The target is SAMN04488242_1074, a UPF0102 family protein from Actinomycetes.

Target sequence: MVRLGKVSRALGNHGERCAARYLETLGLEIVERNWRCPRGELDIVAFDPAEDTLVFVEVKTRSGPGFGSPLEAITYAKARRLYQLALLWLGSSGRRARHIRVDGVGVLFGGGAPQISHIRGIAS

Starting antibody Fv: VH: EVQLLESGGGLVQPGGSLRLSCAASGFTFSDSTLSWVRQAPGKGLEWVSSIRRVRGRTYYADSVKGRFTISRDNSKNTLYLQMNSLRAEDTAVYYCAREGDLRGNSEENEPVWGQGTTVTVSS VL: QAVLTQPASLSASPGASASLTCTLRSGISVFNKDIYWYQQKPGSPPQYLLRYLSDLFKQQGSGVPSRFSGSKDASANAGILLISGLQSEDEADYYCMINLIKGNVFGGGTKLTVL

Computed backbone of the complex, before any changes:
Amino acid sequence: MVRLGKVSRALGNHGERCAARYLETLGLEIVERNWRCPRGELDIVAFDPAEDTLVFVEVKTRSGPGFGSPLEAITYAKARRLYQLALLWLGSSGRRARHIRVDGVGVLFGGGAPQISHIRGIAS
Amino acid sequence: EVQLLESGGGLVQPGGSLRLSCAASGFTFSDSTLSWVRQAPGKGLEWVSSIRRVRGRTYYADSVKGRFTISRDNSKNTLYLQMNSLRAEDTAVYYCAREGDLRGNSEENEPVWGQGTTVTVSS
Amino acid sequence: QAVLTQPASLSASPGASASLTCTLRSGISVFNKDIYWYQQKPGSPPQYLLRYLSDLFKQQGSGVPSRFSGSKDASANAGILLISGLQSEDEADYYCMINLIKGNVFGGGTKLTVL
Repeated sequence: MVRLGKVSRALGNHGERCAARYLETLGLEIVERNWRCPRGELDIVAFDPAEDTLVFVEVKTRSGPGFGSPLEAITYAKARRLYQLALLWLGSSGRRARHIRVDGVGVLFGGGAPQISHIRGIAS
Repeated sequence: EVQLLESGGGLVQPGGSLRLSCAASGFTFSDSTLSWVRQAPGKGLEWVSSIRRVRGRTYYADSVKGRFTISRDNSKNTLYLQMNSLRAEDTAVYYCAREGDLRGNSEENEPVWGQGTTVTVSS
Repeated sequence: QAVLTQPASLSASPGASASLTCTLRSGISVFNKDIYWYQQKPGSPPQYLLRYLSDLFKQQGSGVPSRFSGSKDASANAGILLISGLQSEDEADYYCMINLIKGNVFGGGTKLTVL
């Protein structure tokens, strides 16, 4: 019997791996995953060399039907909080970029290949 | 010492062409995003074009798209602006600039401007 | 509609403060824009003053006096350049600029007169 927390964590980890692979297909380099600080956490930090942009990606994962897309869980207030966390990451990382951006990636597992949805610039 | 030195300005008739050059020194040229900014007499600053440090992607103001081409030669530390089909409204001082970016405080992260070169388009 | 709007002129007395605004167009939020400020005196190229993204990410240009500072007014959707202790040499044109993905945008500039 799988405990509920283990199933949720395993699904989330799988969703993040899918999101990371998806971002790599767009030409992004995965810089960091699951960064934490006292003020919160960031799921994926990626770099887009074509745009010289650091992209901070919030990943939401679902299986089966539910209300709306996975990305409906990312409110405007959450997106702005993620931007504040992104600035903390940037200040501690030693990285540089022309721009920074916060994105949402939804991963929906059904019976076949995962369905990916992507909203660019959710805190802009 | 960081320096940007523009050249190639002059008087040209409408419909003519000019190529501006910007010689750079004192910084890692290939690792910099560079731009051209112009200022018509008595007017404000107008961004013209940029070329990114990463993959050399280029961007243009709508007013110059299709007529101007920005390029760089990293082996010569030189930025170029090829200006074709020139119009009277292209008359301006043209500045070469190094753009800043997002990272901590560093002299390497400061924008730097050249002294400009004058382009006059008149018949 | 202009992307960045600056008042055309501003006057202030020596020793006073001037607050120069750079308002972003509706639909473009100041929240995540790195606002650059430049000073230009007649006959000279523009000179970099400072940039302000947030209190965590800001930069004073080399040699720029600390009486120049940047901030943002979120309710007005604007970047702010504050010049305190105005001196006669602060009389100049002041431009704001932002870097957008598809290009850079300058404001129209503010002529600051120190009387």

The site comprised a loop and strand running from Phe47 to Thr53, a helical face from Arg80 to Leu90, a basic stretch from Arg95 to Ile100, and the C-terminal Ala123 and Ser124. Numbering is sequential along each chain; antibody residues are labelled heavy-chain or light-chain, and all others belong to the target. None of these antibodies was made or assayed, so structures and outcomes alike are predictions.

## Candidate 1

Light-chain Asn99→Arg replaced a CDR-L3 residue that lay against Arg98 and hydrogen-bonded to it. The candidate ranked far worse than the start. It could not be placed reliably on the target, perhaps because a long, positive side chain crowded and repelled Arg98.

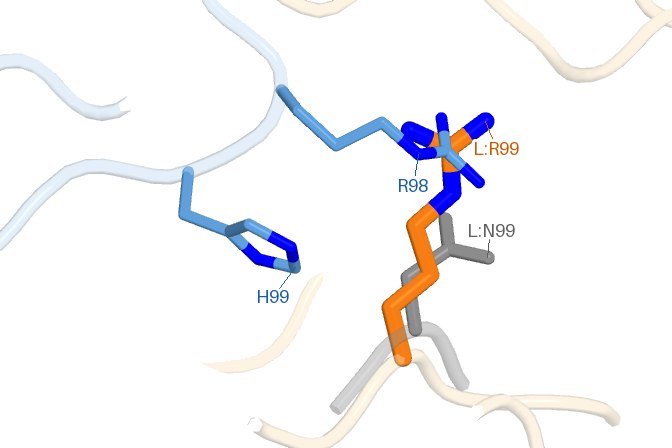
Light-chain Asn99→Arg is overlaid on the earlier pose, with the old side chain gray, the new one orange, and target Arg98 and His99 blue. These views use one predicted model apiece and draw its polar contacts as dashes; the text counts only contacts that most of the models share.

## Candidate 2

Light-chain Phe31→Ile and Asn32→Asp came together in CDR-L1, where the phenylalanine had touched Arg80 and Tyr83, and the asparagine Tyr83 and Ser124. Predicted affinity decreased sharply, and no dependable complex emerged. Losing the aromatic ring may have mattered, but this pair could not separate the effects.

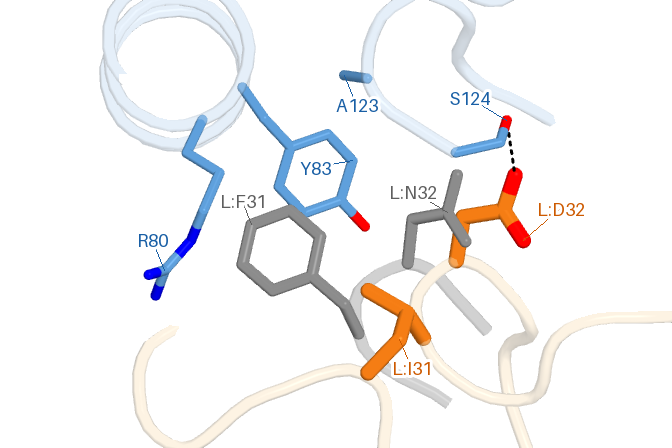
Light-chain Phe31→Ile and Asn32→Asp are shown with target Arg80, Tyr83, Ala123 and Ser124.

## Candidate 3

Heavy-chain Arg53→Lys and Arg55→Phe altered CDR-H2. The first arginine had formed a salt bridge with Asp52 and lain beside Arg96; the second had rested on Pro49 and Ala50. The pair was predicted to be strongly deleterious. With the binding geometry uncertain, neither substitution could be singled out.

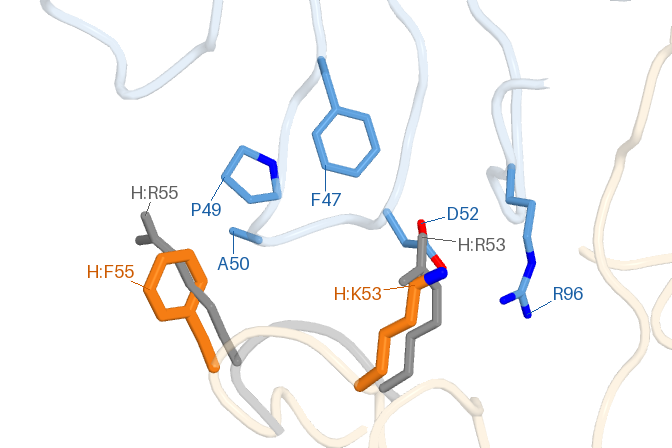
Heavy-chain Arg53→Lys and Arg55→Phe appear with target Pro49, Ala50, Asp52 and Arg96.

## Candidate 4

Heavy-chain Glu99→Gly changed a CDR-H3 residue that formed a salt bridge with Arg98. The modelled interaction got much weaker, leaving no trustworthy pose. Glycine probably cost Arg98 its countercharge and may also have loosened the loop.

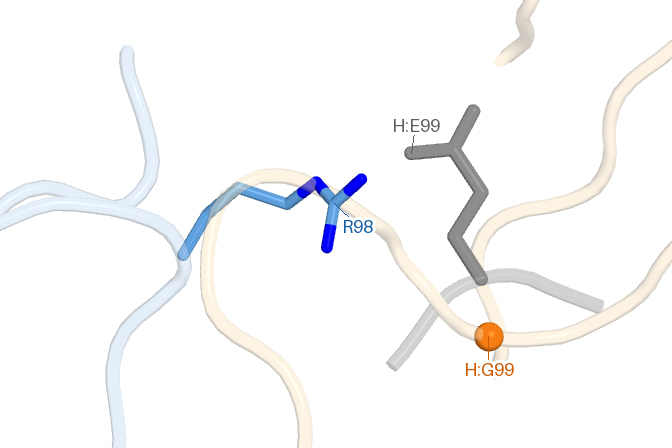
Heavy-chain Glu99→Gly is superimposed on the earlier pose beside target Arg98.

## Candidate 5

Light-chain Phe57→Pro exchanged a CDR-L2 ring that sat on Leu87, Leu90 and Gly91. This was expected to hurt binding. Proline made no consistent contact, and neighbouring light-chain Leu56 lost Leu88, suggesting that the ring had helped seat this loop on the hydrophobic helix face.

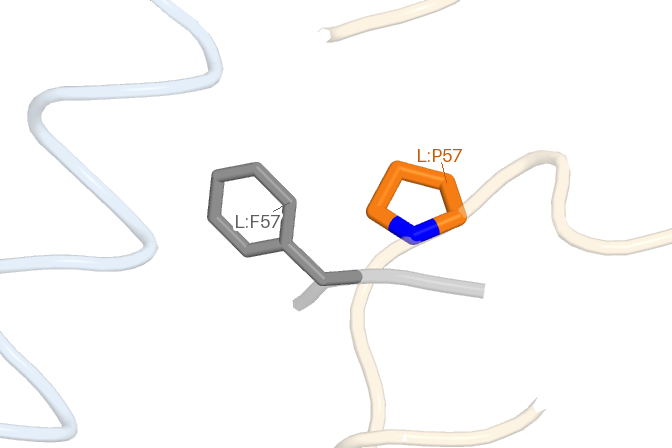
Light-chain Phe57→Pro is shown with the old binder overlaid on the new pose.

## Candidate 6

Heavy-chain Glu99→Gln was combined with heavy-chain Leu102→Glu. The original glutamate had paired with Arg98, while the leucine had touched Arg98, His99 and Ile100 and shared a backbone hydrogen bond with Ala97. The candidate ranked far worse, and its placement was unreliable. Removing a salt bridge and putting charge at a hydrophobic contact were both plausible costs.

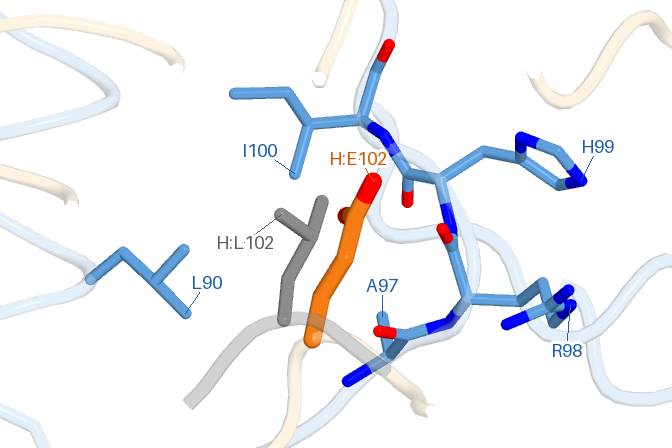
Heavy-chain Leu102→Glu is overlaid on the earlier pose among target Leu90, Ala97, Arg98, His99 and Ile100.

## Candidate 7

Light-chain Leu100→Lys changed a CDR-L3 residue that only grazed His99. Predicted affinity increased, and this candidate replaced the start as the running best. The lysine's backbone hydrogen-bonded to Arg98, although heavy-chain Gly100 and light-chain Asn99 lost their hydrogen bonds to that residue. The benefit may have come from a resettled loop more than from the added charge.

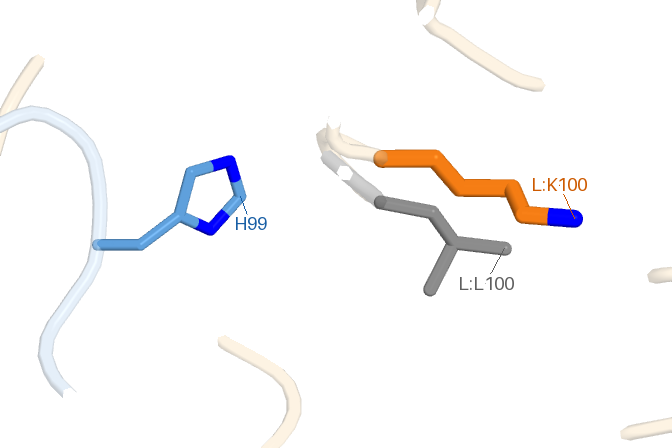
Light-chain Leu100→Lys is shown near target His99.

## Candidate 8

Heavy-chain Arg52→Trp and light-chain Asn99→Trp replaced residues that both leaned on Arg98, the arginine despite its like charge. The modelled interaction got weaker than in the running best. The heavy-chain tryptophan touched Glu51, Asp52 and Arg98, and the light-chain one stayed against Arg98, but light-chain Lys100 lost its backbone hydrogen bond. Added bulk possibly disturbed that polar contact.

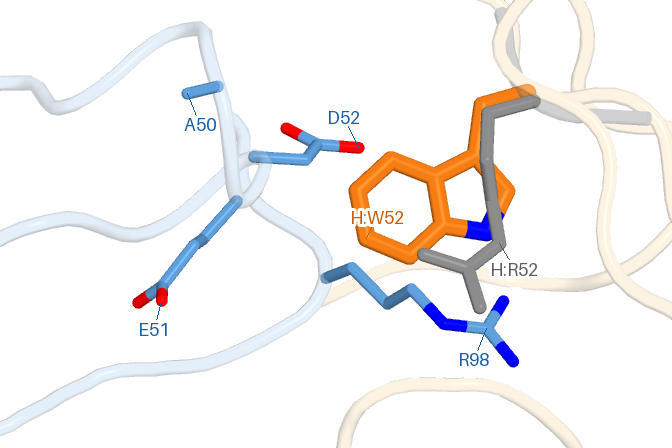
Heavy-chain Arg52→Trp appears with target Ala50, Glu51, Asp52 and Arg98.

## Candidate 9

Heavy-chain Leu102→Tyr changed only the leucine that lay along Arg98, His99 and Ile100 and bonded to the Ala97 backbone. It was predicted to be highly deleterious. No convincing pose was found; the larger, rigid ring probably fitted poorly where the backbones approached each other.

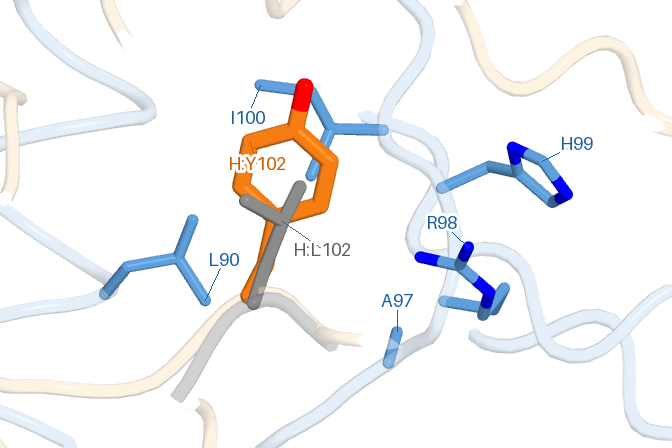
Heavy-chain Leu102→Tyr is drawn with target Leu90, Ala97, Arg98, His99 and Ile100.

## Candidate 10

Light-chain Lys100→Pro replaced the lysine whose backbone bonded to Arg98. The candidate ranked better and became the running best. Proline kept that bond, and light-chain Asn99 gained backbone hydrogen bonds to Arg98 and His99. The positive charge was evidently dispensable, and proline's restricted backbone may have held CDR-L3 in a suitable shape.

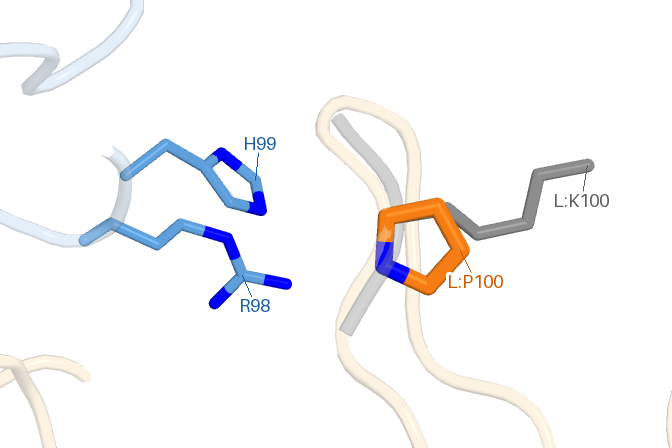
Light-chain Lys100→Pro is shown beside target Arg98 and His99.

## Candidate 11

Heavy-chain Thr33→Tyr accompanied heavy-chain Leu102→Val. The threonine had scarcely reached Arg98; the leucine had contacted Arg98, His99 and the Ala97 backbone. Predicted affinity decreased greatly. Yet tyrosine hydrogen-bonded to Asp52 and the Arg98 backbone, and valine kept the Ala97 bond while touching Leu90, His99 and Ile100. Some CDR-H2 packing was lost, but the contacts did not explain so large a drop.

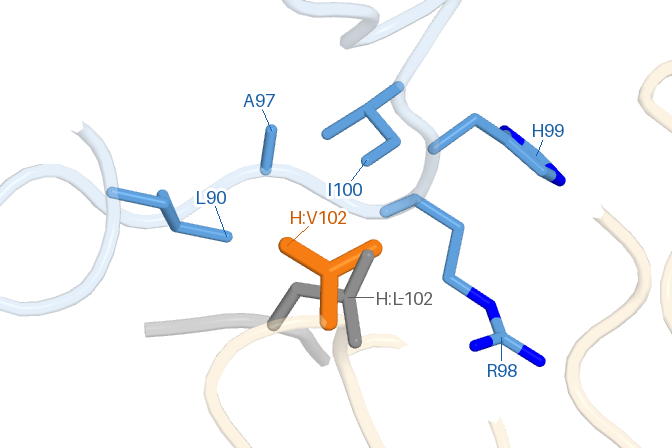
Heavy-chain Leu102→Val appears among target Leu90, Ala97, Arg98, His99 and Ile100.

## Candidate 12

Light-chain Asn99→Trp came alone this time, at a residue that now rested on Arg98 and bonded through its backbone to Arg98 and His99. It ranked worse than the running best. Tryptophan still touched Arg98, but those hydrogen bonds disappeared, as did the ones from light-chain Pro100 and Gly103 to Arg98. The indole likely displaced the loop backbone.

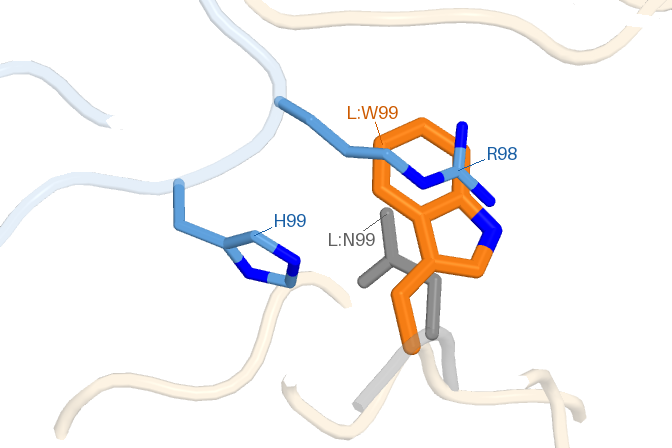
Light-chain Asn99→Trp is drawn with target Arg98 and His99.

## Candidate 13

Heavy-chain Val54→Tyr replaced a CDR-H2 side chain nestled against Pro49 and Asp52. The substitution was expected to hurt binding considerably. Tyrosine kept Pro49 and reached Phe47 but left Asp52, while heavy-chain Arg57 traded its hydrogen bond to Ala50 for a salt bridge with Glu51. The ring may have pushed the loop into a poorer position despite the new contacts.

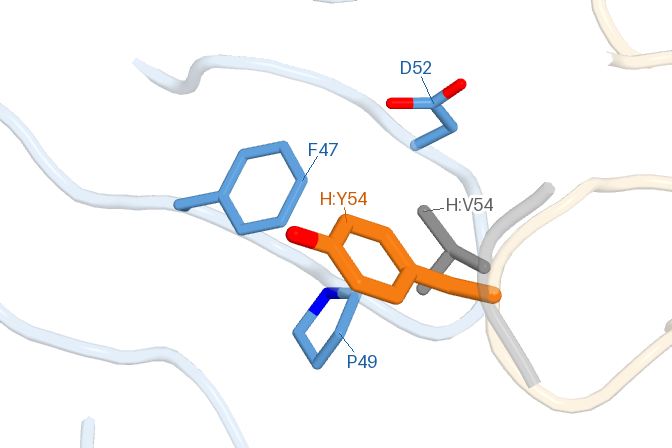
Heavy-chain Val54→Tyr is shown with target Phe47, Pro49 and Asp52.

## Candidate 14

Light-chain Asn99→Asp put an acid of similar size in place of the asparagine contacting Arg98 and His99. The modelled interaction became far weaker. Aspartate formed a salt bridge with Arg98 and kept the backbone bond to His99, but both it and light-chain Pro100 lacked the earlier backbone bonds to Arg98. The charge may have drawn Arg98 out of a better arrangement.

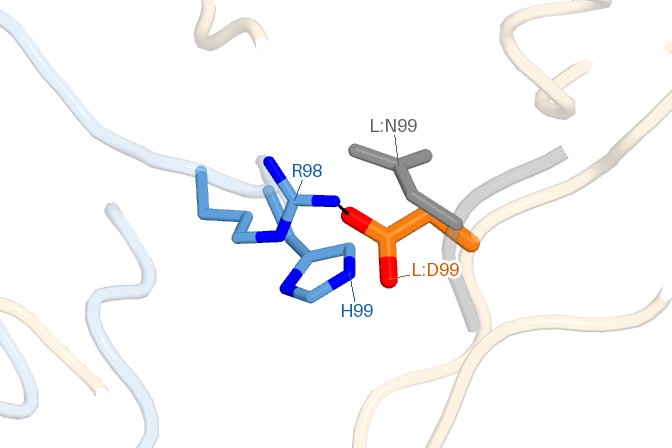
Light-chain Asn99→Asp appears beside target Arg98 and His99.

## Candidate 15

Heavy-chain Asp31→Gln was paired with light-chain Asn32→Asp. The heavy-chain aspartate had held Arg96 by a salt bridge and a backbone hydrogen bond, and the asparagine had touched Tyr83. The pair was predicted to be beneficial and became the running best. Glutamine kept only the backbone bond, while the new aspartate lay against Tyr83 and Ser124 and hydrogen-bonded to the latter. That bond may have outweighed the lost salt bridge, though neither substitution was tried alone.

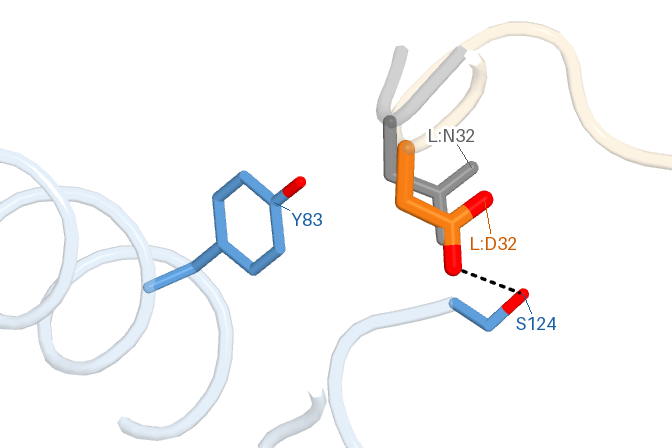
Light-chain Asn32→Asp is shown with target Tyr83 and Ser124.

## The resulting design

Candidate 15 was the best overall and ranked far better than the start. It carried heavy-chain Asp31→Gln, light-chain Asn32→Asp and, by way of lysine, light-chain Leu100→Pro.

Final sequence: VH: EVQLLESGGGLVQPGGSLRLSCAASGFTFSQSTLSWVRQAPGKGLEWVSSIRRVRGRTYYADSVKGRFTISRDNSKNTLYLQMNSLRAEDTAVYYCAREGDLRGNSEENEPVWGQGTTVTVSS VL: QAVLTQPASLSASPGASASLTCTLRSGISVFDKDIYWYQQKPGSPPQYLLRYLSDLFKQQGSGVPSRFSGSKDASANAGILLISGLQSEDEADYYCMINPIKGNVFGGGTKLTVL

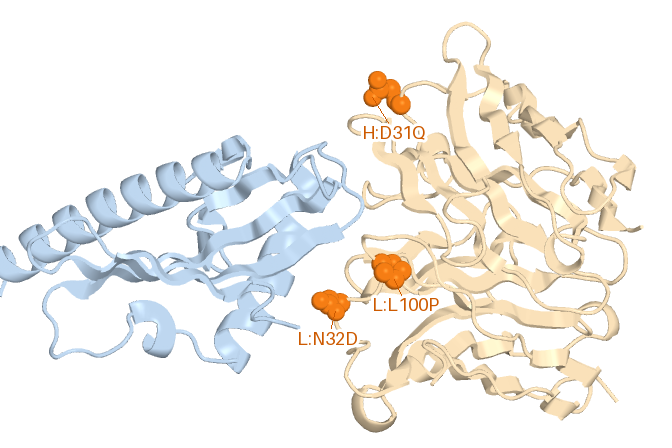
The whole final complex is shown with the target pale blue, the binder pale orange, and side chains that differ from the start as orange spheres.

The predictions favored an interface built around Arg98, with an acid at heavy-chain 99 for the salt bridge and the CDR-L3 backbone supplying hydrogen bonds. That loop did best with proline at light-chain 100 and a compact, neutral asparagine at light-chain 99, where bulk or either charge ranked worse.

Nearby, they favored aliphatic side chains, leucine at heavy-chain 102 along Ala97 to His99 and valine at heavy-chain 54 against Pro49 and Asp52, and strongly disfavored tyrosine at both. On the helix, light-chain Phe57 was preferred to proline against Leu87 and Leu90. Support for keeping light-chain Phe31 and Asp32, and heavy-chain Gln31, Arg53 and Arg55, came only from paired substitutions. Throughout, the predictions argued against gaining a side-chain contact, even a salt bridge, at the expense of the CDR-L3 backbone's hold on Arg98.